The target was a RidA family protein from Alphaproteobacteria: MPGGGGLLWAVAVSPDRTQDIRIQTLGALGVIDTYLKDAGLDRTRIVKAEIVVTDHDNKPAFDEAWASWMPAGYGPVRSFVQSVMPDGDMIEIIITAALPAGARDTSQASG

The starting design was an 82-residue minibinder: MKYVVEIELDESYFTEESAKEFVERLKEAVNNPIEFEYDKEKGSYIVRVYVDSEEDVERVEEAIVEVASGGFQVDYEARPLR

The two are predicted to dock like this:
């Protein structure tokens, strides 16, 4: 398909930070779904995800939730960083998605 | 070298041949030292890029995204060397 598109950038954390890593991951992914929908995109347009976790040992649980969410045969480059986050926050997901040509940048952040 | 960027190419998505192709394309994009091996415990091919500065880490990260574009899921992590 000819033409260039821009990039959508979005940052998500779970709305409920009292839950375990699996639930917080699904929550953050749900927020990302909302941002993608608002931009006329879906999760298959994600080209990069930066994953910030408070405990790298949670990666297998994160991977399980991600795999249930991302369609088979798709997947971005994913970087992982362990960091300190406040108030029970276990995960933050930063995505970059490819916009179709002519689309407006609706980049968003939660947190 | 002050940093390593460790890339994981899961064998569910990559064969030895396609992992080597990834490495060759990465070598065209960066001139850093690169090591390549298979990790049986992880079931993955591991690519390590050795980097002198944080600015170069960012350049390597951009190269990974470009080489992996339109392909399968690729994981990486940048770490300081001890």
């Amino acid at each position: 398909m000819p033409g260039g598109g821009g990039l959508l950038w979005a940052v998500a954390v779970s709305p409920d930070r009292t839950q375990d890593i699996r639930i917080q991951t699904l929550g953050a992914l749900g927020v990302i779904d909302t941002y993608l929908k608002d931009a006329g995109l879906d999760r298959t347009r994600i080209v990069k995800a930066e994953i910030v976790v408070t405990d790298h040992d949670n990666k297998p649980a994160f991977d399980e939730a991600w795999a249930s969410w991302m369609p088979a045969g798709y997947g971005p480059v994913r970087s992982f960083v362990q960091s300190v986050m406040p108030d029970g926050d276990m995960i933050e997901i930063i995505i970059t998605a490819a916009l179709p040509a002519g689309a407006r940048d609706t980049s968003q952040a939660s947190g | 070298m002050k940093y390593v960027v460790e890339i994981e190419l899961d064998e569910s998505y990559f064969t030895e041949e396609s992992a080597k192709e990834f490495v060759e394309r990465l070598k065209e994009a960066v001139n850093n030292p690169i090591e390549f091996e298979y990790d049986k415990e992880k079931g993955s091919y591991i690519v390590r890029v050795y980097v002198d500065s944080e600015e170069d880490v960012e350049r390597v990260e951009e190269a990974i995204v470009e080489v992996a574009s339109g392909g399968f899921q690729v994981d990486y992590e940048a770490r300081p060397l001890r």

The site comprised the target's V77–Q82 strand, the G73–P76 loop leading into it, K48 on another strand, and helical residues H56, K59, D63 and W66. All structures and outcomes here were computed, and none was measured. Each trial made replacements in the best binder so far, called the template.

## Trial 1: Y13H+E77M

Binder Y13 lay in a loop and E77 on strand 4. Neither had assignable contacts, since the starting design could not be placed reliably. Computed against that design, Y13H+E77M was strongly positive for binding and became the template.

M77 packed against target H56 and F80, while H13 grazed target Y74. Methionine plausibly suited that aromatic patch better than a carboxylate, though the two replacements could not be credited separately.

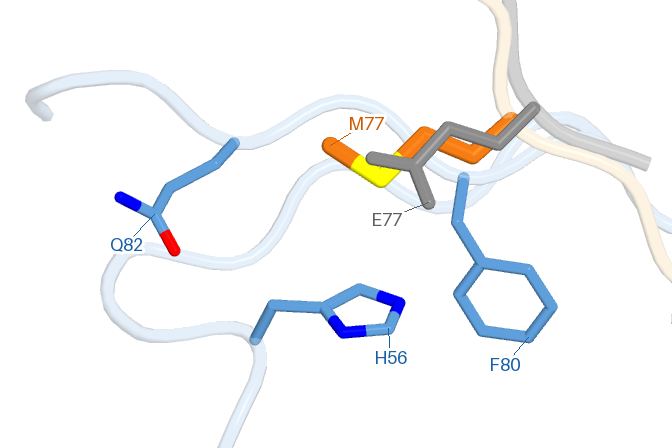
E77M beside target H56, F80 and Q82, with the old side chain gray, the new one orange and target residues blue. Each close-up shows one of several predicted models, with close polar atoms joined by dashes; the text goes by what most predictions agree on, which may be fewer bonds.

## Trial 2: F72L+Q73H

Binder loop residue F72 brushed target G75 and P76. Q73, on strand 4, hydrogen-bonded to target W66 and lay against target G75 and R78. The pair severely impaired predicted binding and was dropped.

No dependable pose remained. Histidine may have been unable to reproduce the glutamine's hydrogen bond, but the leucine could also have contributed.

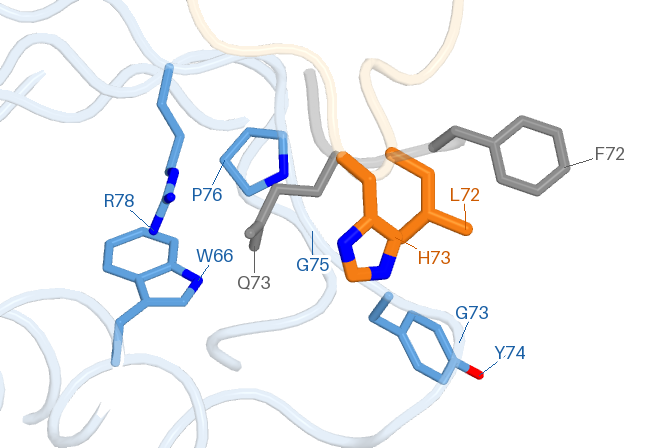
Q73H+F72L with target W66, G73–P76 and R78.

## Trial 3: F72Y+Q73W+M77R

Binder F72 and Q73, beside the target loop, changed again, along with M77, which rested on target H56 and F80. With these introduced, the predicted verdict was impaired binding, so the template stayed.

Y72 made no lasting contact, and W73 hydrogen-bonded to the backbone of target G75 instead of to W66. R77 kept target H56 but lost F80. Added packing of binder A68 and V74 on target V77 apparently did not compensate.

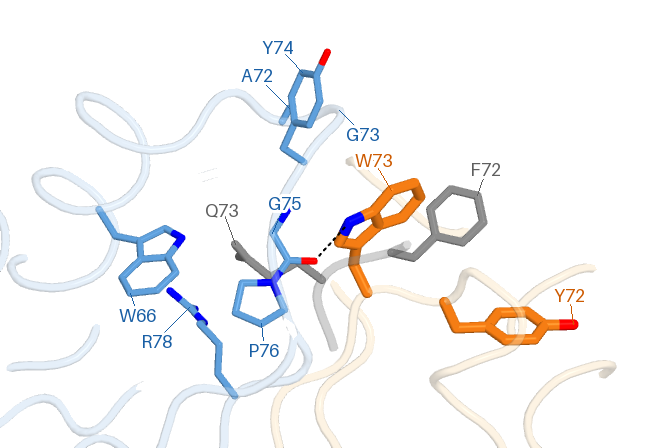
Q73W+F72Y with target W66, A72–P76 and R78.

## Trial 4: A68V+D75F+M77K

Binder loop residue A68 grazed target V77. On strand 4, D75 formed salt bridges with target K59 and R78, and M77 covered target H56 and F80. Under these replacements, modelled binding was far worse, and they were discarded.

The binder could no longer be placed with confidence. Removing the bridging carboxylate while putting a charge on the aromatic patch was a likely cause.

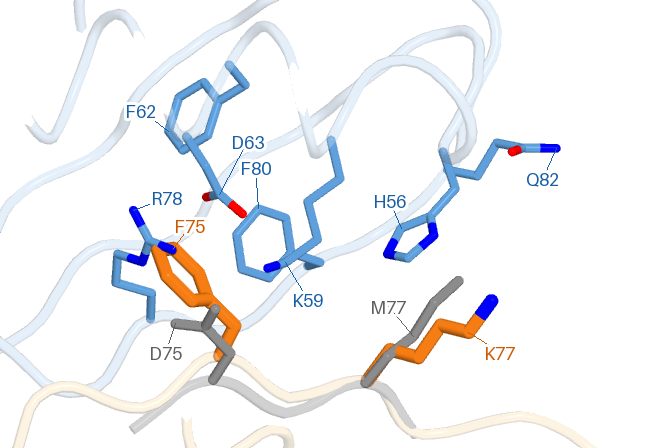
D75F+M77K laid onto the earlier design's pose, near target H56, K59, D63, R78 and F80.

## Trial 5: D10K+E21R+F72K

Binder D10 on strand 1 and E21 on helix 1 had no persistent contacts, and F72 skimmed target G75 and P76. For this variant, the prediction was that binding improved, and all three were carried forward.

K10 formed a salt bridge with target D63, despite the like charge of target K59 nearby. R21 stayed off the interface and K72 at its margin. Binder Q73 and V74 gained backbone hydrogen bonds to target G75 and P76, and H13 settled against target G73. Both the charge pair and the longer backbone pairing may have helped.

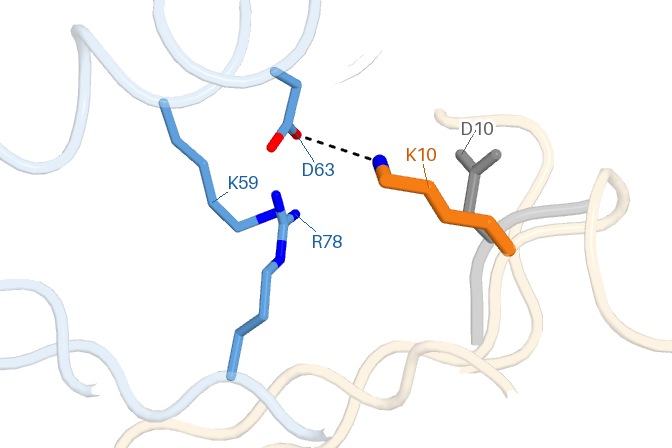
D10K with target K59, D63 and R78.

## Trial 6: K72M+M77V+A78Y

Binder K72 lightly touched target G75–V77, M77 now spanned target H56 and F80–Q82, and its strand neighbour A78 grazed target F80. Against the template, the computed effect on binding was strongly negative, and nothing was kept.

M72 behaved much like the lysine, but binder V77 scarcely reached target F80 and Y78 found no partner. Binder D75 and Y76 also stopped packing on target K59 and R78, respectively. Valine was probably too short to stand in for methionine.

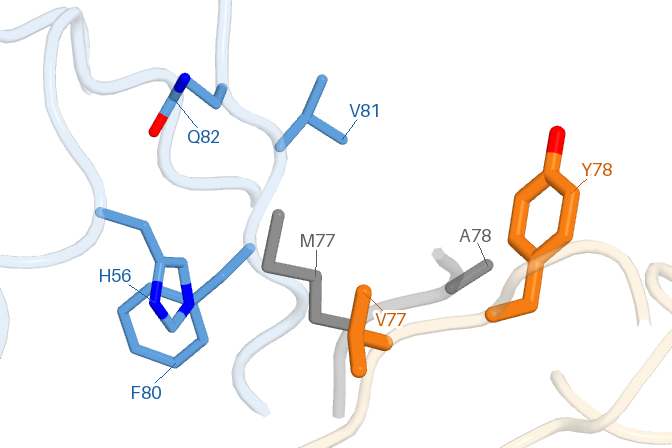
M77V+A78Y with target H56 and F80–Q82.

## Trial 7: V4R+K72R

Binder V4, on strand 1, had no regular target contact, while K72 skimmed target G75–V77. Together the replacements weakened predicted binding and were set aside.

R4 did not engage the target, R72 brushed only target G75, and binder H13 lost its packing on target G73. Exchanging a strand-forming valine for arginine may have disturbed the binder's own sheet, but the contacts did not settle the cause.

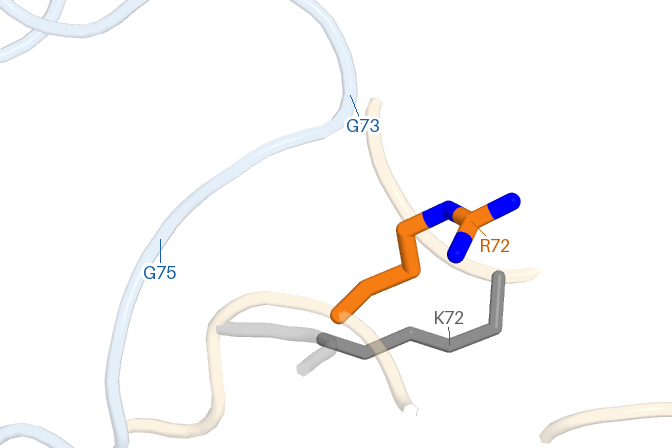
K72R with target G73 and G75.

## Trial 8: K10R+A68F+K72Q

Binder K10 bridged to target D63, A68 rested on target V77, and K72 grazed the target loop. Once all three were replaced, the computed verdict was a large impairment, leaving the template unchanged.

R10 made only glancing contact with target D63, and binder E8 lost its salt bridge to target K59. F68 packed on target P76 and V77, but binder H13 and V65 lost packing and Q72 had no partner. Keeping the positive charge at position 10 was apparently not enough to preserve the salt bridges in this combination.

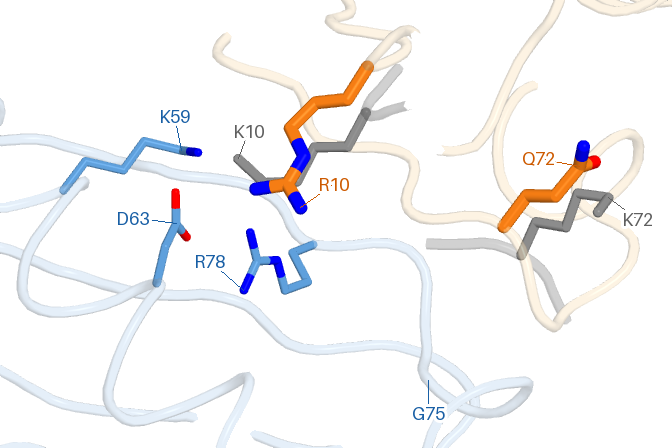
K10R+K72Q with target K59, D63, G75 and R78.

## Trial 9: V65W+Y76H+M77T

Binder V65, on helix 2, touched target V77. On strand 4, Y76 lay along target V77–S79 and paired with the backbone of target R78 and F80, while M77 covered the aromatic patch. Under these replacements, predicted binding was worse, and they were not retained.

W65 reached target V47, K48 and V77. H76 kept the backbone pairing but packed only on target S79, and T77 packed and hydrogen-bonded with target F80 alone. Thinner packing along the strand probably outweighed the additions.

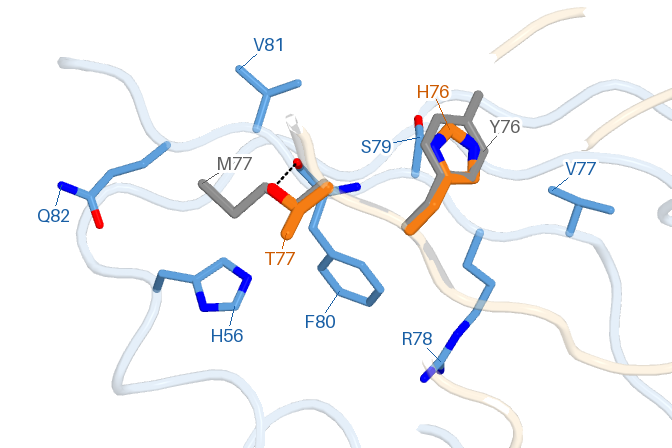
Y76H+M77T with target H56 and V77–Q82.

## Trial 10: F14H+K72R

Binder loop residue F14 had no sustained target contact, and K72 brushed target G75–V77. For this variant, modelled binding improved, making it the template.

H14 stayed off the target and R72 just reached target G75. Binder H13 gained a hydrogen bond to the backbone of target Y74, while binder V74 lost its bond to target P76. Since K72R had fared worse alongside V4R, the accompanying replacement seemed to matter, with H14 perhaps repositioning its neighbour.

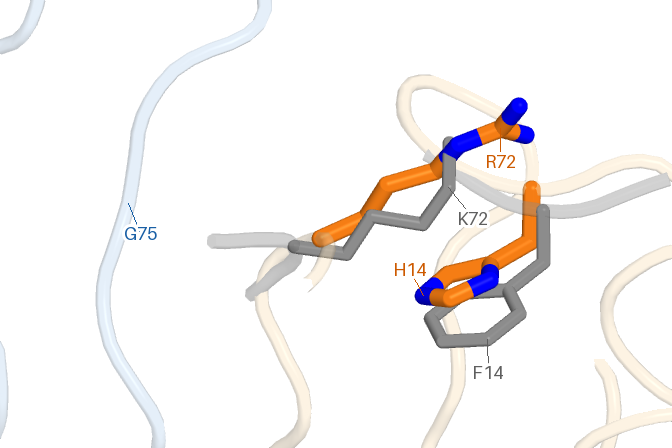
K72R+F14H with target G75.

## Trial 11: D75S+Y76I

Binder D75 bridged target K59 and R78, and Y76 ran along the target strand. Computed against the template, this pair was strongly negative for binding and was rejected.

The binder adopted a different pose, with S75 on target Y35 and I76 pairing with target W9. The move suggested that one or both of the old side chains helped specify where strand 4 docked.

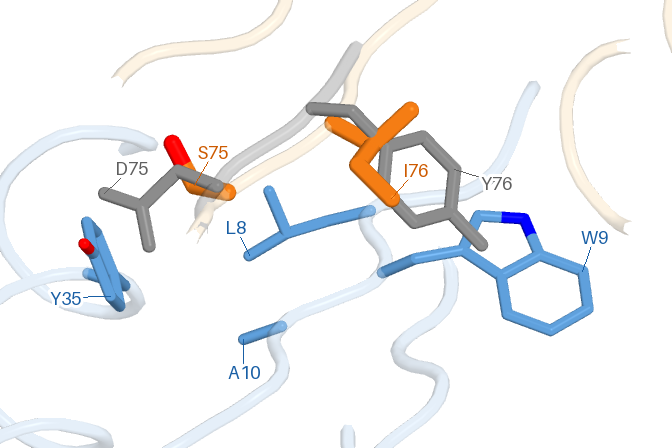
Y76I+D75S, with the old binder laid onto the new pose, near target L8, W9, A10 and Y35.

## Trial 12: H13N+G71H+Y76E

Binder H13 contacted target G73 and Y74, loop residue G71 grazed target G75, and Y76 packed along target V77–S79. This combination sharply reduced predicted binding and went no further.

N13 lost contact, and H71 remained marginal. E76 preserved the backbone pairing and hydrogen-bonded to target S79, but no longer packed on target V77 or R78. Binder K10, A68 and D75 also lost packing. Backbone pairing alone was apparently insufficient.

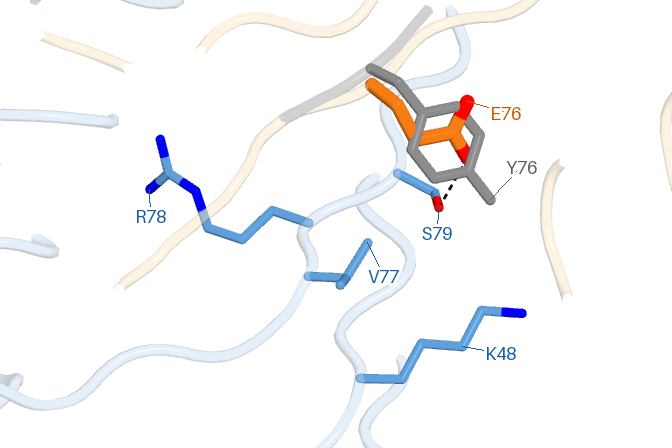
Y76E with target K48 and V77–S79.

## Trial 13: A68V+D75T+R79Q

Binder A68 sat against target V77, D75 paired with target K59 and R78, and R79, further along strand 4, brushed target H56. With these replaced, the predicted verdict was severe impairment, and the template stood.

No reliable pose emerged. Loss of the aspartate's charge was again a likely reason, although A68V had also been present when the pose vanished in trial 4.

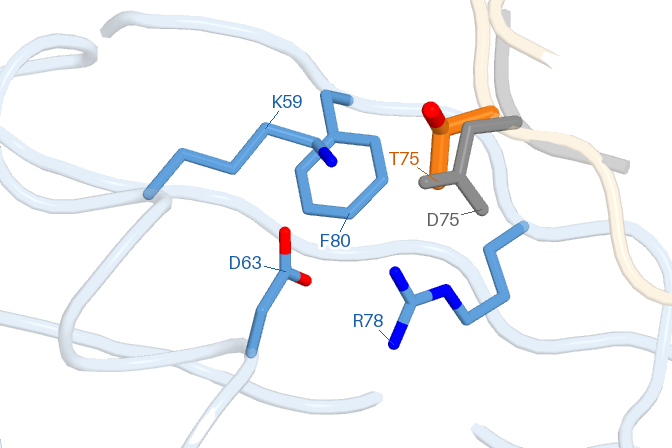
D75T laid onto the earlier design's pose, near target K59, D63, R78 and F80.

## Trial 14: G43E+D56E+G70P

Binder G43 on strand 3, D56 on helix 2 and G70 in a loop all lacked stable target contacts. Under these replacements, computed binding was better, and all three joined the template.

None of the new residues engaged the target, and binder H13, V65 and A68 actually lost packing, so the contacts did not explain the gain. Replacing two flexible glycines and placing glutamate in a helix may have steadied the fold.

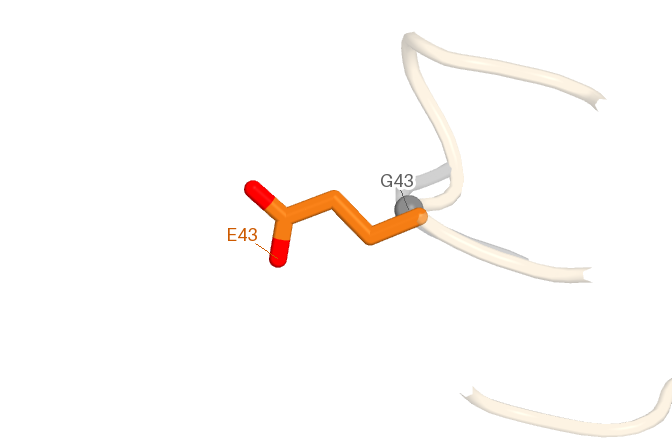
G43E, with no target residue close enough to draw.

## Trial 15: E58Q+V65L

On binder helix 2, E58 had no consistent contact and V65 lightly touched target K48 and V77. For this variant, predicted binding remained about the same, so the template was kept.

The longer L65 packed against both target residues, while Q58 stayed clear. Extra packing here seemed to count for little.

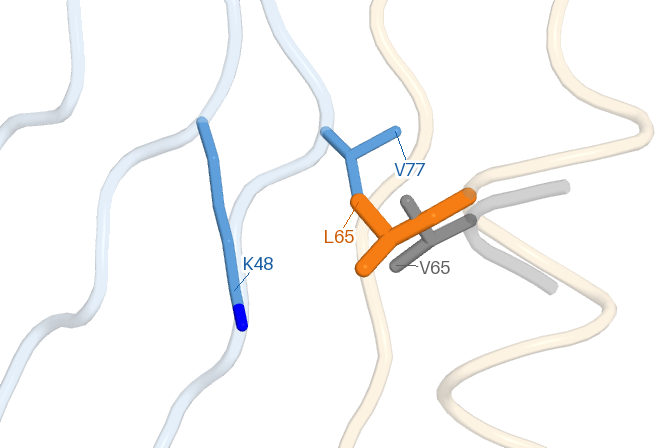
V65L with target K48 and V77.

## Trial 16: K2A+E55R

Binder K2 on strand 1 and E55 on helix 2 lay outside the interface. Compared with the template, the computed result was essentially flat for binding, and neither replacement was adopted.

A2 and R55 made no lasting target contacts either, which probably explained the indifference.

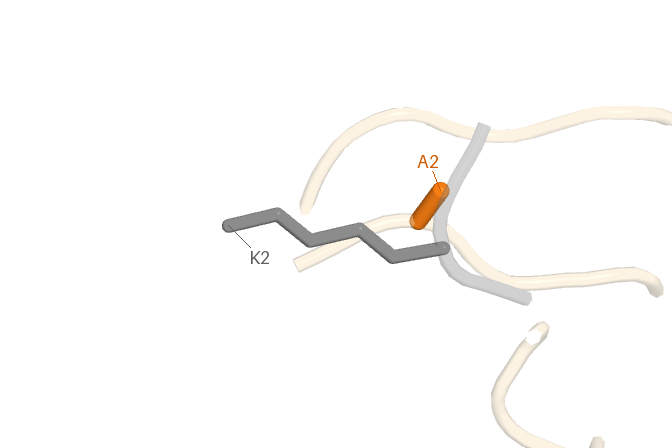
K2A, with no target residue near enough to show.

## Trial 17: K10E+A68E

Binder K10 formed a salt bridge with target D63, and A68 grazed target V77. The two glutamates greatly impaired modelled binding and were discarded.

E10 put a negative charge beside target D63, and E68 pressed against nonpolar target V77. Despite added packing elsewhere, binder E8 lost its bridge to target K59, H13 its bond to target Y74, and M77 its packing on target F80. Charge repulsion and a partly buried carboxylate were both plausible causes.

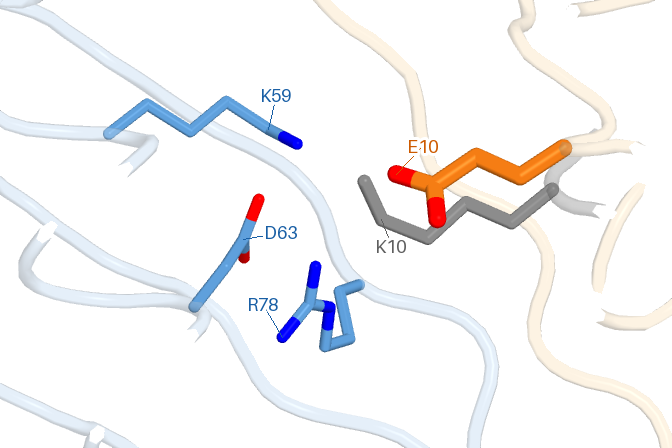
K10E with target K59, D63 and R78.

## Trial 18: H13T+Y76L+M77A

Binder H13 hydrogen-bonded to target Y74, Y76 packed on target V77 and S79, and M77 on target H56 and F80. With all three replaced, the verdict for predicted binding was a large impairment, and the template remained.

L76 retained the tyrosine's contacts, but T13 disengaged and A77 hardly reached target F80. The salt bridges from binder E8 and K10 disappeared, although binder E61 gained one with target K48. The shorter side chains at 13 and 77 probably loosened both ends of the interface.

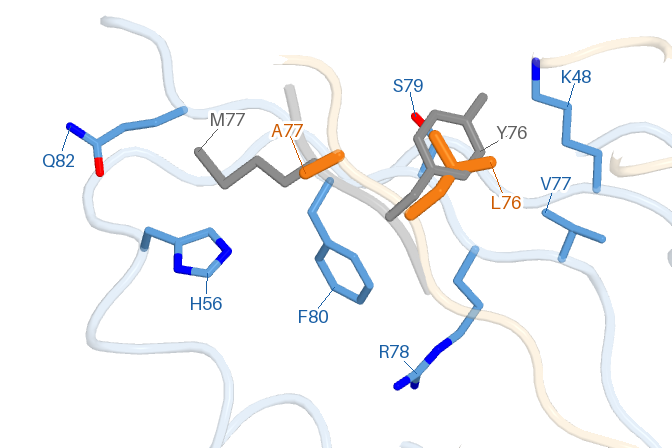
Y76L+M77A with target K48, H56, V77–F80 and Q82.

## Trial 19: H13R+V51A

Binder H13 hydrogen-bonded to the backbone of target Y74, while V51, on strand 3, was off the interface. Under this pair, predicted binding was far worse, and neither was kept.

R13 retained the hydrogen bond, A51 made no steady contact, and binder Q73 even regained its bond to target W66. The contacts thus left the decline unexplained, though alanine might have weakened the binder's internal packing.

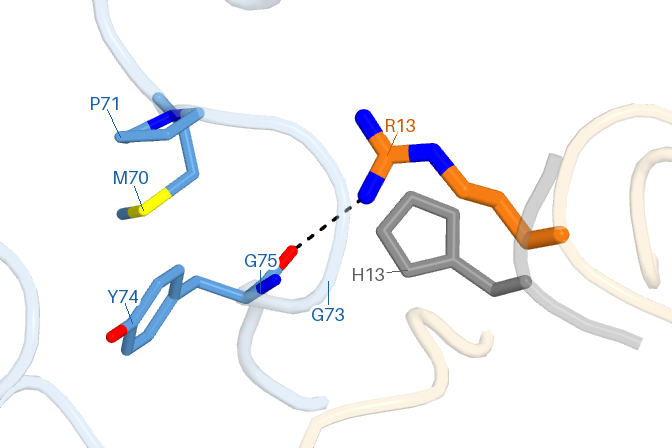
H13R with target M70, P71 and G73–G75.

## The final design and what the target wants

The best design came from trial 14: MKYVVEIELKESHHTEESAKRFVERLKEAVNNPIEFEYDKEKESYIVRVYVDSEEEVERVEEAIVEVASPGRQVDYMARPLR

It carried D10K+Y13H+F14H+E21R+G43E+D56E+G70P+F72R+E77M. Its predicted binding was far better than the starting design's, and its interface was modelled with confidence.

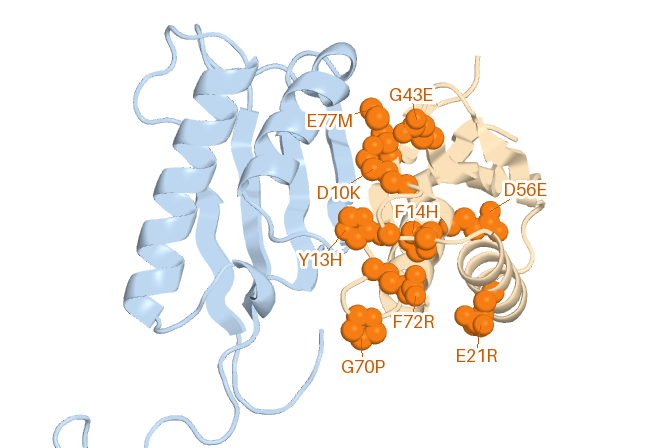
The whole final complex, with the target pale blue, the binder pale orange and side chains differing from the start as orange spheres.

The predictions favored a binder strand, residues 73–77, paired backbone to backbone with target G75, P76, R78 and F80. Because replacements always came in groups, the side-chain preferences were inferences. Along that strand, the favored residues were glutamine at 73 against target G75 and R78, aspartate at 75 bridging target K59 and R78, tyrosine at 76 over target V77 and S79, and a long, nonpolar methionine at 77 on target H56 and F80.

Beside the strand, the models favored complementary charges, with binder E8 facing target K59 and K10 facing target D63, plus a histidine at 13 reaching the backbone of target Y74. Positions outside the interface also appeared to matter, possibly through the fold, whereas added bulk at binder 65 or 68 brought no evident benefit. The predictions argued against removing the acid at binder position 75, placing an acid at 10, giving up the tyrosine at 76, or using a short or charged side chain at 77.